# Changing a nanobody against a HAD family hydrolase, round by round

The target was a HAD family hydrolase from Actinomycetes.

Target sequence: MRGLIVDYFGVLDGTEEDRESWREIFIGARANDVRLAVLSNEPEGPGADRVREDARAYGIDHVVLSGLTGVEKPDPEAFLEAARRLELEPRECVMVDDAIENVLGAVQTGMIGVFYQVFDRAAVEIRGLLGLDEAV

Starting nanobody, numbered sequentially along the chain: EVKLVESGGGLVQPGGSLRLSCAASGFAVSKNFMGWYRQTPGKQRDLVADIMKSGYTFYGDSVKGRFTISRDNTKNTVYLQMNSLKPEDTAVYYCARIVAKRFGVEYYWGQGTQVTVSS

Folding the sequences together gives this model.
């Protein structure tokens, strides 16, 4: 996979321990030539500002917010816009989201969906998809 | 043997420019995730800029719009063009090769080059 698209709320806004683990995944992903984006249903305002600030701290290049695009997950256009900003086809992208309807919406565009429930379970799947799970 | 040698540091006045070079041997810069980090005494190394194998770049907020990372694959060299330099840019600048590992990343560092921005 060449793209990793991640929801913010319920995924990246957790404990400091989880945040540090995400930073390690994101650096490893970029080292493996994987492009990064945040895709969030968030109106303009303090919440959107926080999403932008935290994405920069994670080293994430693109922040796609519904308040700017005018389209929300699970609308297919939300996922297609994120892929377009990464300059990738949907089939090259992984979408990670804690809402099953958003995961299903991403899959309908041709992306691989990861339903986020707990970090450790999701991390195994994400590392496998990005080629980060084997040190041979 | 993998080796990184930084050069181009020095003393410069505020508003000035410098170009740092990182000559690599033992691997191809075009096939690796490369970056520039900087460190002041008593602090951790901070990301300045990096460049992915594909050529895709990322910049730290404090340098975005002023610094440019690039590479010359025929010279196997990564550059950092530093414009509009400020006293806050004073640091030791390190070139890094960053390699994904099973449970994280590994950094391979050069020896660093000092940049001092002062009147």
């Amino acid at each position: 996979m060449r793209g990793l698209i991640v929801d913010y709320f319920g995924v990246l806004d957790g404990t400091e321990e989880d945040r540090e683990s995400w930073r390690e995944i994101f650096i490893g992903a970029r080292a493996n030539d994987v492009r990064l984006a945040v895709l969030s249903n968030e109106p303009e305002g303090p919440g959107a500002d926080r999403v932008r600030e935290d994405a920069r701290a994670y080293g994430i290049d693109h922040v796609v917010l519904s308040g700017l695009t005018g389209v929300e997950k699970p609308d297919p256009e939300a996922f297609l816009e994120a892929a377009r900003r990464l300059e990738l086809e949907p089939r090259e992208c992984v979408m990670v989201d804690d809402a099953i309807e958003n995961v299903l919406g991403a899959v309908q565009t041709g992306m691989i969906g990861v339903f986020y429930q707990v970090f450790d379970r999701a991390a195994v799947e994400i590392r496998g998809l990005l080629g980060l799970d084997e040190a041979v | 043997e993998v080796k990184l040698v930084e050069s181009g540091g020095g003393l410069v006045q505020p508003g000035g420019s410098l170009r740092l070079s990182c000559a690599a041997s033992g691997f191809a810069v075009s096939k690796n995730f490369m970056g520039w980090y900087r460190q002041t005494p008593g602090k951790q190394r901070d990301l300045v800029a990096d460049i992915m194998k594909s050529g895709y770049t990322f910049y730290g907020d404090s340098v975005k719009g002023r610094f440019t990372i690039s590479r010359d694959n025929t010279k196997n060299t990564v550059y950092l063009q530093m414009n509009s330099l400020k006293p806050e840019d004073t640091a030791v600048y390190y070139c890094a090769r960053i390699v994904a590992k099973r449970f994280g990343v590994e950094y391979y560092w050069g020896q660093g080059t000092q940049v001092t921005v002062s009147s």

All structures and binding outcomes here were computed, and none came from an experiment.

## Round 1: K53R/Y56K

In the binder's CDR2, K53 lay against target D33, while Y56 touched target H62 and hydrogen bonded to it. Together, K53R and Y56K hurt predicted binding. No reliable pose emerged. Losing the tyrosine's contacts may have mattered, but the two changes could not be separated.

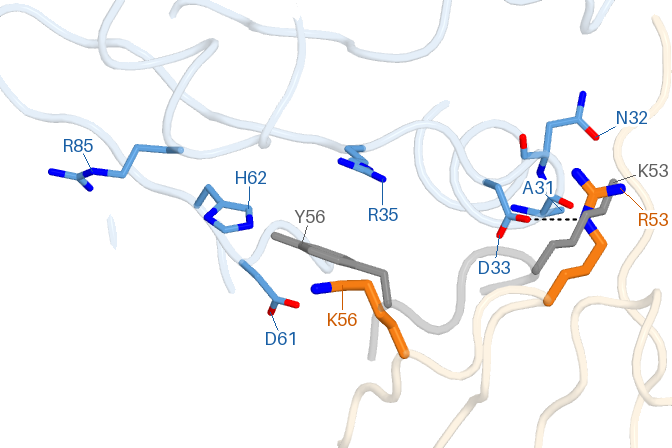
K53R/Y56K near target D33, R35 and H62, with old side chains in gray, new ones in orange and target residues in blue. The close-ups each come from a single predicted structure, whose polar contacts are dashed; the discussion ignores those that don't recur across predictions.

## Round 2: Y107L

Y107, in CDR3, only grazed target I27. With Y107L in place, the binder was predicted to underperform the incumbent, still the starting design, by a wide margin. It had no trustworthy pose, and so faint a contact did not explain the loss. Perhaps the ring supported the shape of CDR3.

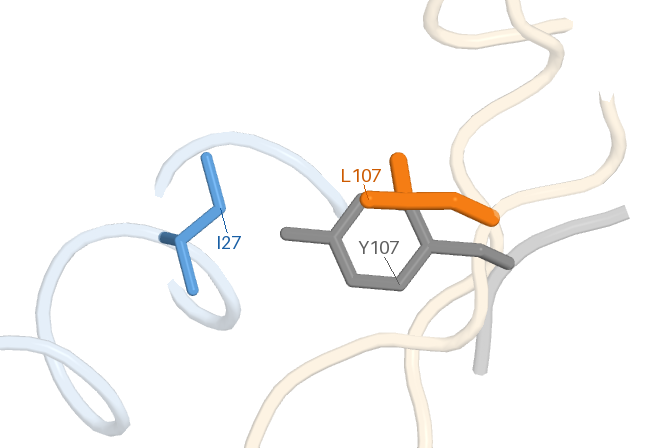
Y107L beside target I27.

## Round 3: F33Y/Y56R

This variant added a hydroxyl to CDR1's F33, which rested on target R30 and A31, and put arginine in place of binder Y56, the partner of target H62. It came out as a much weaker binder than the incumbent in the prediction. Without a dependable structure, neither change could be singled out from this round.

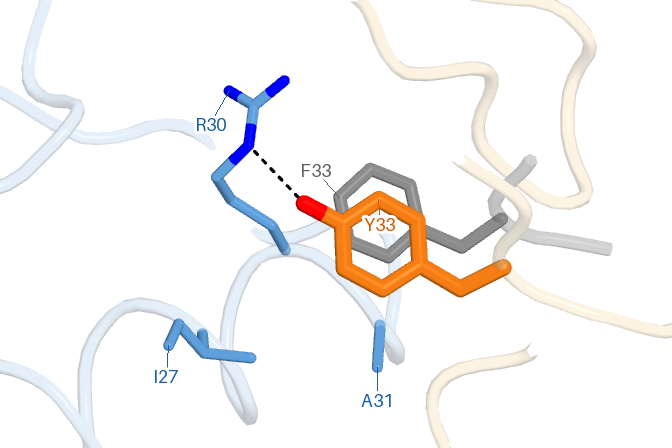
The F33Y change with target I27, R30 and A31.

## Round 4: F33Y/K53E

Next came F33Y again, at the contact with target R30 and A31, plus a charge reversal at binder K53, which leaned on target D33. The pair harmed computed binding and left the pose uncertain. A glutamate might have been repelled by D33, though the tyrosine could also have been responsible.

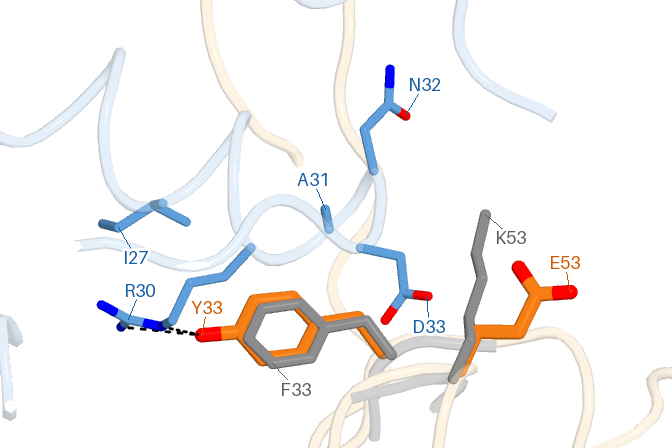
F33Y/K53E with target R30, A31, N32 and D33.

## Round 5: S54K

S54, in CDR2, held target D33 through backbone and side-chain hydrogen bonds. With lysine there, the binder roughly matched the incumbent in predicted binding, and the change was not kept.

K54 lay against D33 without those bonds and brought its charge near the positive target R2. Binder Y56 also lost its hydrogen bond to target H62. These contacts did not explain the tie, although general attraction between lysine and D33 may have offset the losses.

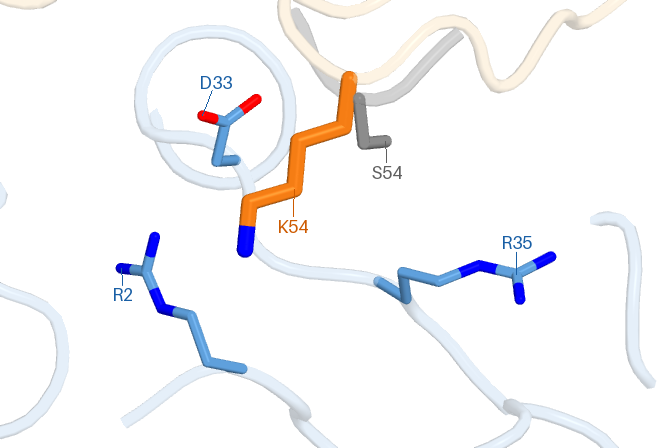
S54K among target R2, D33 and R35.

## Round 6: F58W/R102H

CDR2's F58 covered target R30, G59, I60 and D61, and CDR3's R102 ran along target D133, E134 and A135. Built from the incumbent, F58W/R102H was modelled as the far weaker binder. It could not be placed with confidence. The bulkier indole or the loss of positive charge beside two acidic residues could each have contributed.

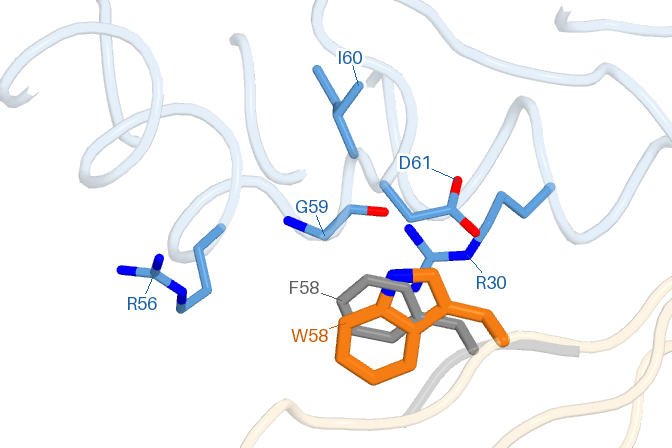
The F58W change with target R30, G59, I60 and D61.

## Round 7: F33Q

F33Q swapped the binder's ring on target R30 and A31 for a polar amide. It badly hurt predicted binding, and no convincing pose remained. The methyl of A31 and the hydrocarbon stem of R30 probably formed a greasy patch on the helix, where an amide would shed water for little in return.

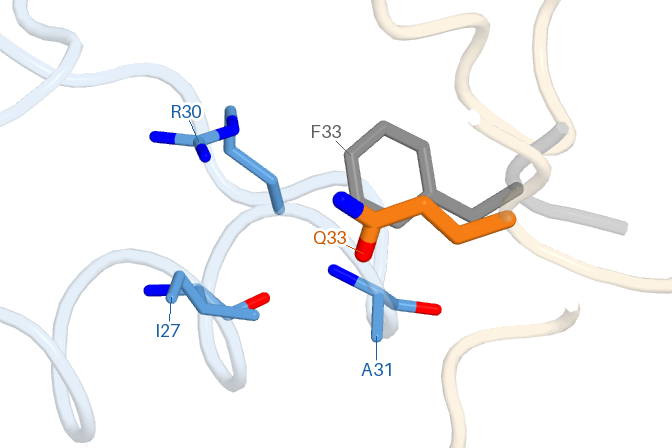
F33Q facing target I27, R30 and A31.

## Round 8: F33Y

Binder F33, on target R30 and A31, now became tyrosine with nothing else altered. With that one hydroxyl added, computed binding fell far below the incumbent's. The pose was unresolved, but as with glutamine, a polar group seemed unwelcome here. This change alone could have accounted for the losses in rounds 3 and 4, so those said little about its companions.

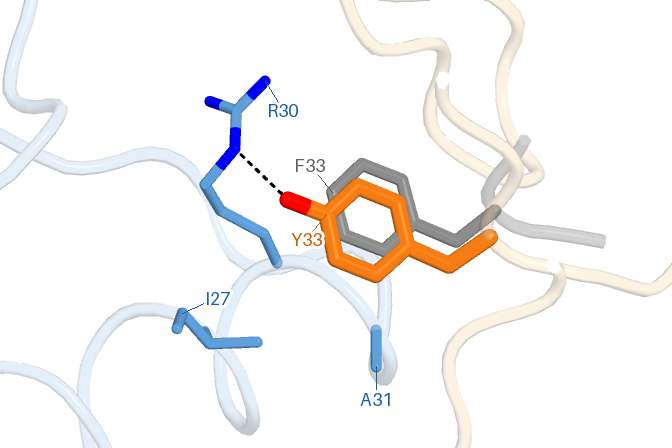
F33Y beside target I27, R30 and A31.

## Round 9: F58D

This variant of the incumbent replaced the CDR2 ring spanning target R30, G59, I60 and D61 with aspartate. It was predicted to be much the weaker binder and gave no reliable complex. Aspartate likely gave up the broad packing surface while putting a negative charge near target D61.

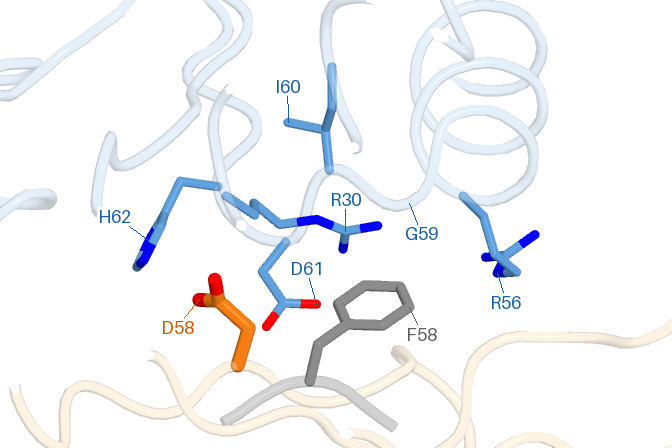
F58D with target R30, G59, I60 and D61.

## Round 10: K101R/R102P

Over in CDR3, K101 brushed target L132 and R102 lay along target D133, E134 and A135. K101R/R102P helped predicted binding, and this design became the incumbent.

R101 made only glancing contact with target L132 and V136, while P102 sat against D133 and E134. The contacts offered no obvious reason for the gain. Proline restricts the backbone and may have steadied the loop, but neither change was tested alone.

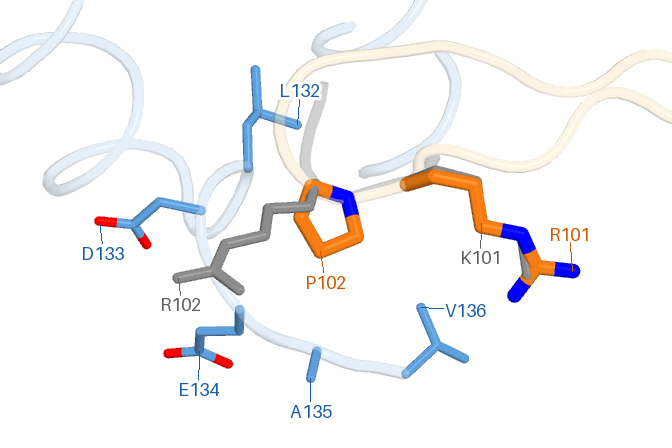
K101R/R102P along target L132 through V136.

## Round 11: F58Y

In the new incumbent, binder F58 rested on target G59 and D61. With F58Y in place, the design underperformed that incumbent in modelled binding.

Y58 kept both contacts, reached target R30 and hydrogen bonded to the backbone of target R56. Binder K64 also no longer sat close to the like charge of R56. All this looked favorable, so the contacts did not explain the loss. Stripping water from the hydroxyl may have cost more than the bond repaid.

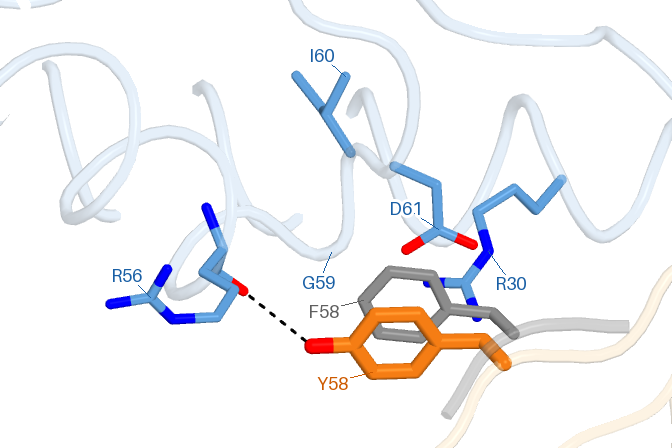
F58Y with target R30, R56, G59 and D61.

## Round 12: F33L

F33L was built on the K101R/R102P incumbent and removed the CDR1 ring from target R30 and A31. It was the stronger binder by prediction and was carried forward.

L33 held the same two contacts, and binder Y56 gained one with target R35. Given the glutamine and tyrosine results, the site apparently needed a nonpolar side chain but not an aromatic one. The smaller leucine may have let the binder settle more snugly.

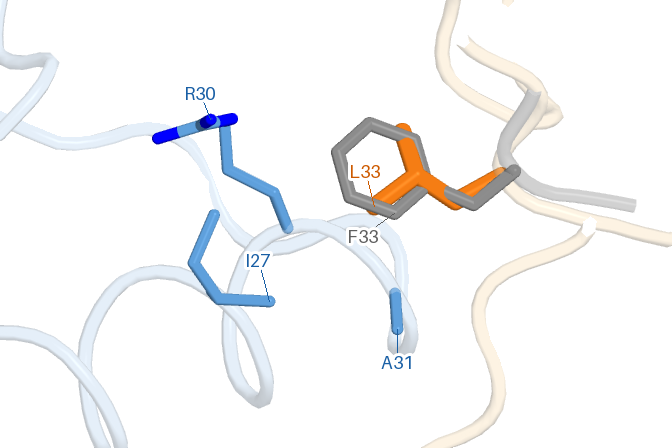
F33L against target I27, R30 and A31.

## Round 13: Y56R

Then came Y56R, at a CDR2 tyrosine that now leaned on target R35 and hydrogen bonded to target H62. It hurt computed binding and was dropped.

The arginine formed salt bridges with target D33 and D61 and a hydrogen bond to the D33 backbone, but it also lay against the positive R35. Meanwhile binder M52 lost contact with target D33 and V34, and binder K53 with D33. Repulsion and disturbed packing probably outweighed the new bonds.

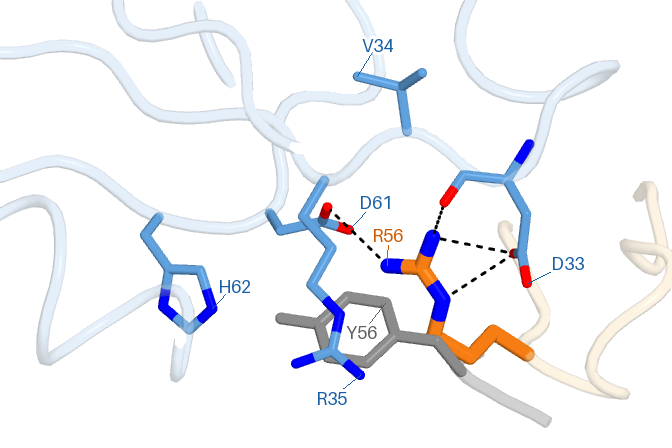
Y56R among target D33, V34, R35, D61 and H62.

## Round 14: Y56D

The same binder tyrosine, touching target R35 and bonded to H62, next became aspartate. With Y56D in place, the design was predicted to outperform the incumbent, and replaced it.

D56 formed a salt bridge with R35. The H62 bond disappeared, as did the contact between binder M52 and target V34. Set beside the arginine result, this suggested that complementing the charge of R35 mattered more than keeping the ring.

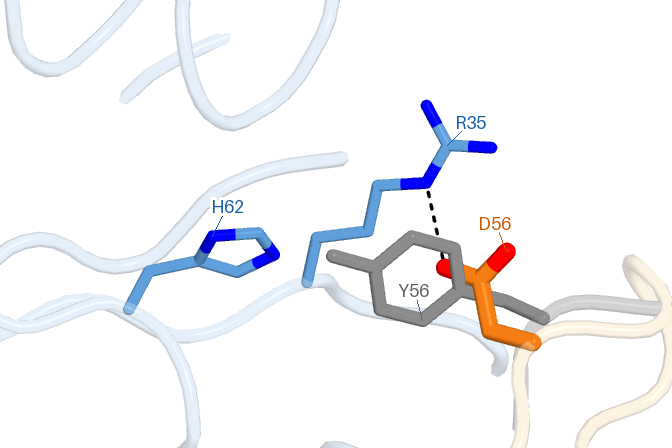
Y56D with target R35 and H62.

## Round 15: K53R/F58Y

This variant of the latest incumbent altered binder K53, on target D33, and binder F58, on target G59 and D61. It was computed to be the weaker binder and was set aside.

R53 still just rested on D33, and Y58 kept its neighbors while again bonding to the backbone of target R56. The loss was consistent with F58Y alone, leaving the effect of K53R unknown.

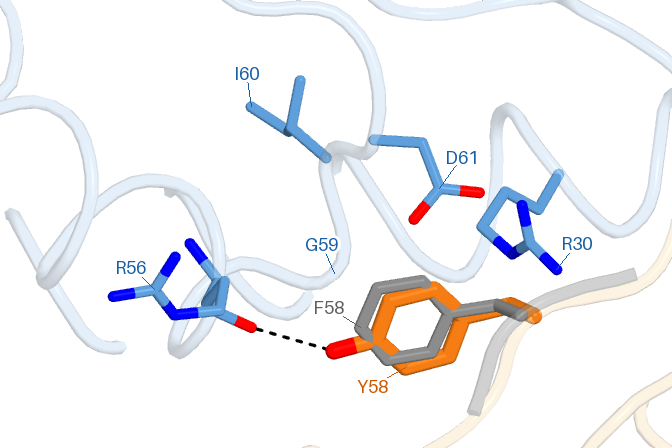
The F58Y change near target R56, G59 and D61.

## Round 16: F58W

As for F58W by itself, it enlarged the CDR2 ring lying on target G59 and D61. It weakened predicted binding, so the incumbent stayed.

W58 touched only G59, although binder R101 gained firmer contact with target V136. The indole probably fitted this loop less well than phenylalanine did.

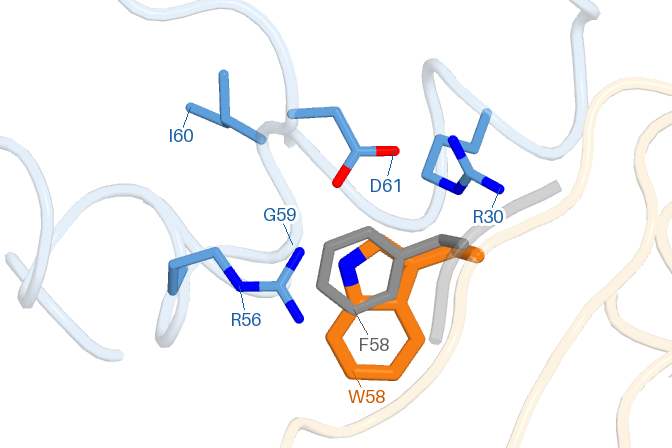
F58W near target R30, G59 and D61.

## The final design and what the target wants

The best design came from round 14 and carried F33L/Y56D/K101R/R102P. It was predicted to bind far better than the start, with moderate confidence in the modelled interface.

Final sequence: EVKLVESGGGLVQPGGSLRLSCAASGFAVSKNLMGWYRQTPGKQRDLVADIMKSGDTFYGDSVKGRFTISRDNTKNTVYLQMNSLKPEDTAVYYCARIVARPFGVEYYWGQGTQVTVSS

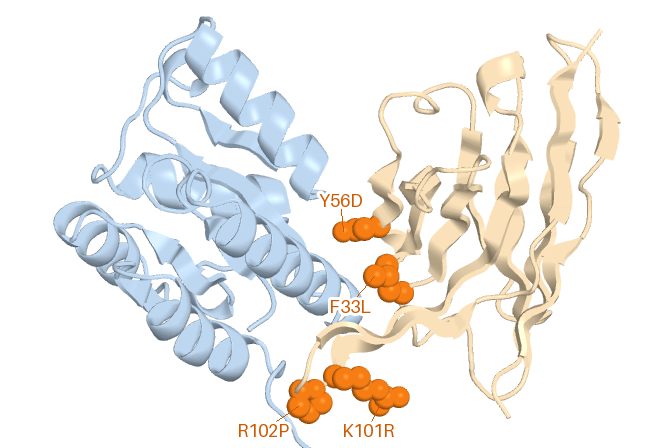
The whole final complex, with the target in pale blue, the binder in pale orange and side chains that differ from the start as orange spheres.

In the model, CDR2 carried much of the interface. Binder D50 formed a salt bridge with target R30, binder M52 and K53 lay on target D33, and binder S54 hydrogen bonded to it. Framework D61 paired with target R56. In CDR3, A100 touched target G28, V105 touched target E24 and I27, and P102 lay along target D133 to A135.

The predictions favored a nonpolar side chain at binder position 33 against target R30 and A31, with leucine the best tried. They also favored an acid at binder 56 facing target R35, phenylalanine at binder 58 over target G59 and D61, and R101/P102 as a pair in CDR3. On the binder, they argued against polar groups at 33, positive charge at 56, a larger, hydroxylated or acidic residue at 58, and trading Y107 for leucine, however lightly it touched the target.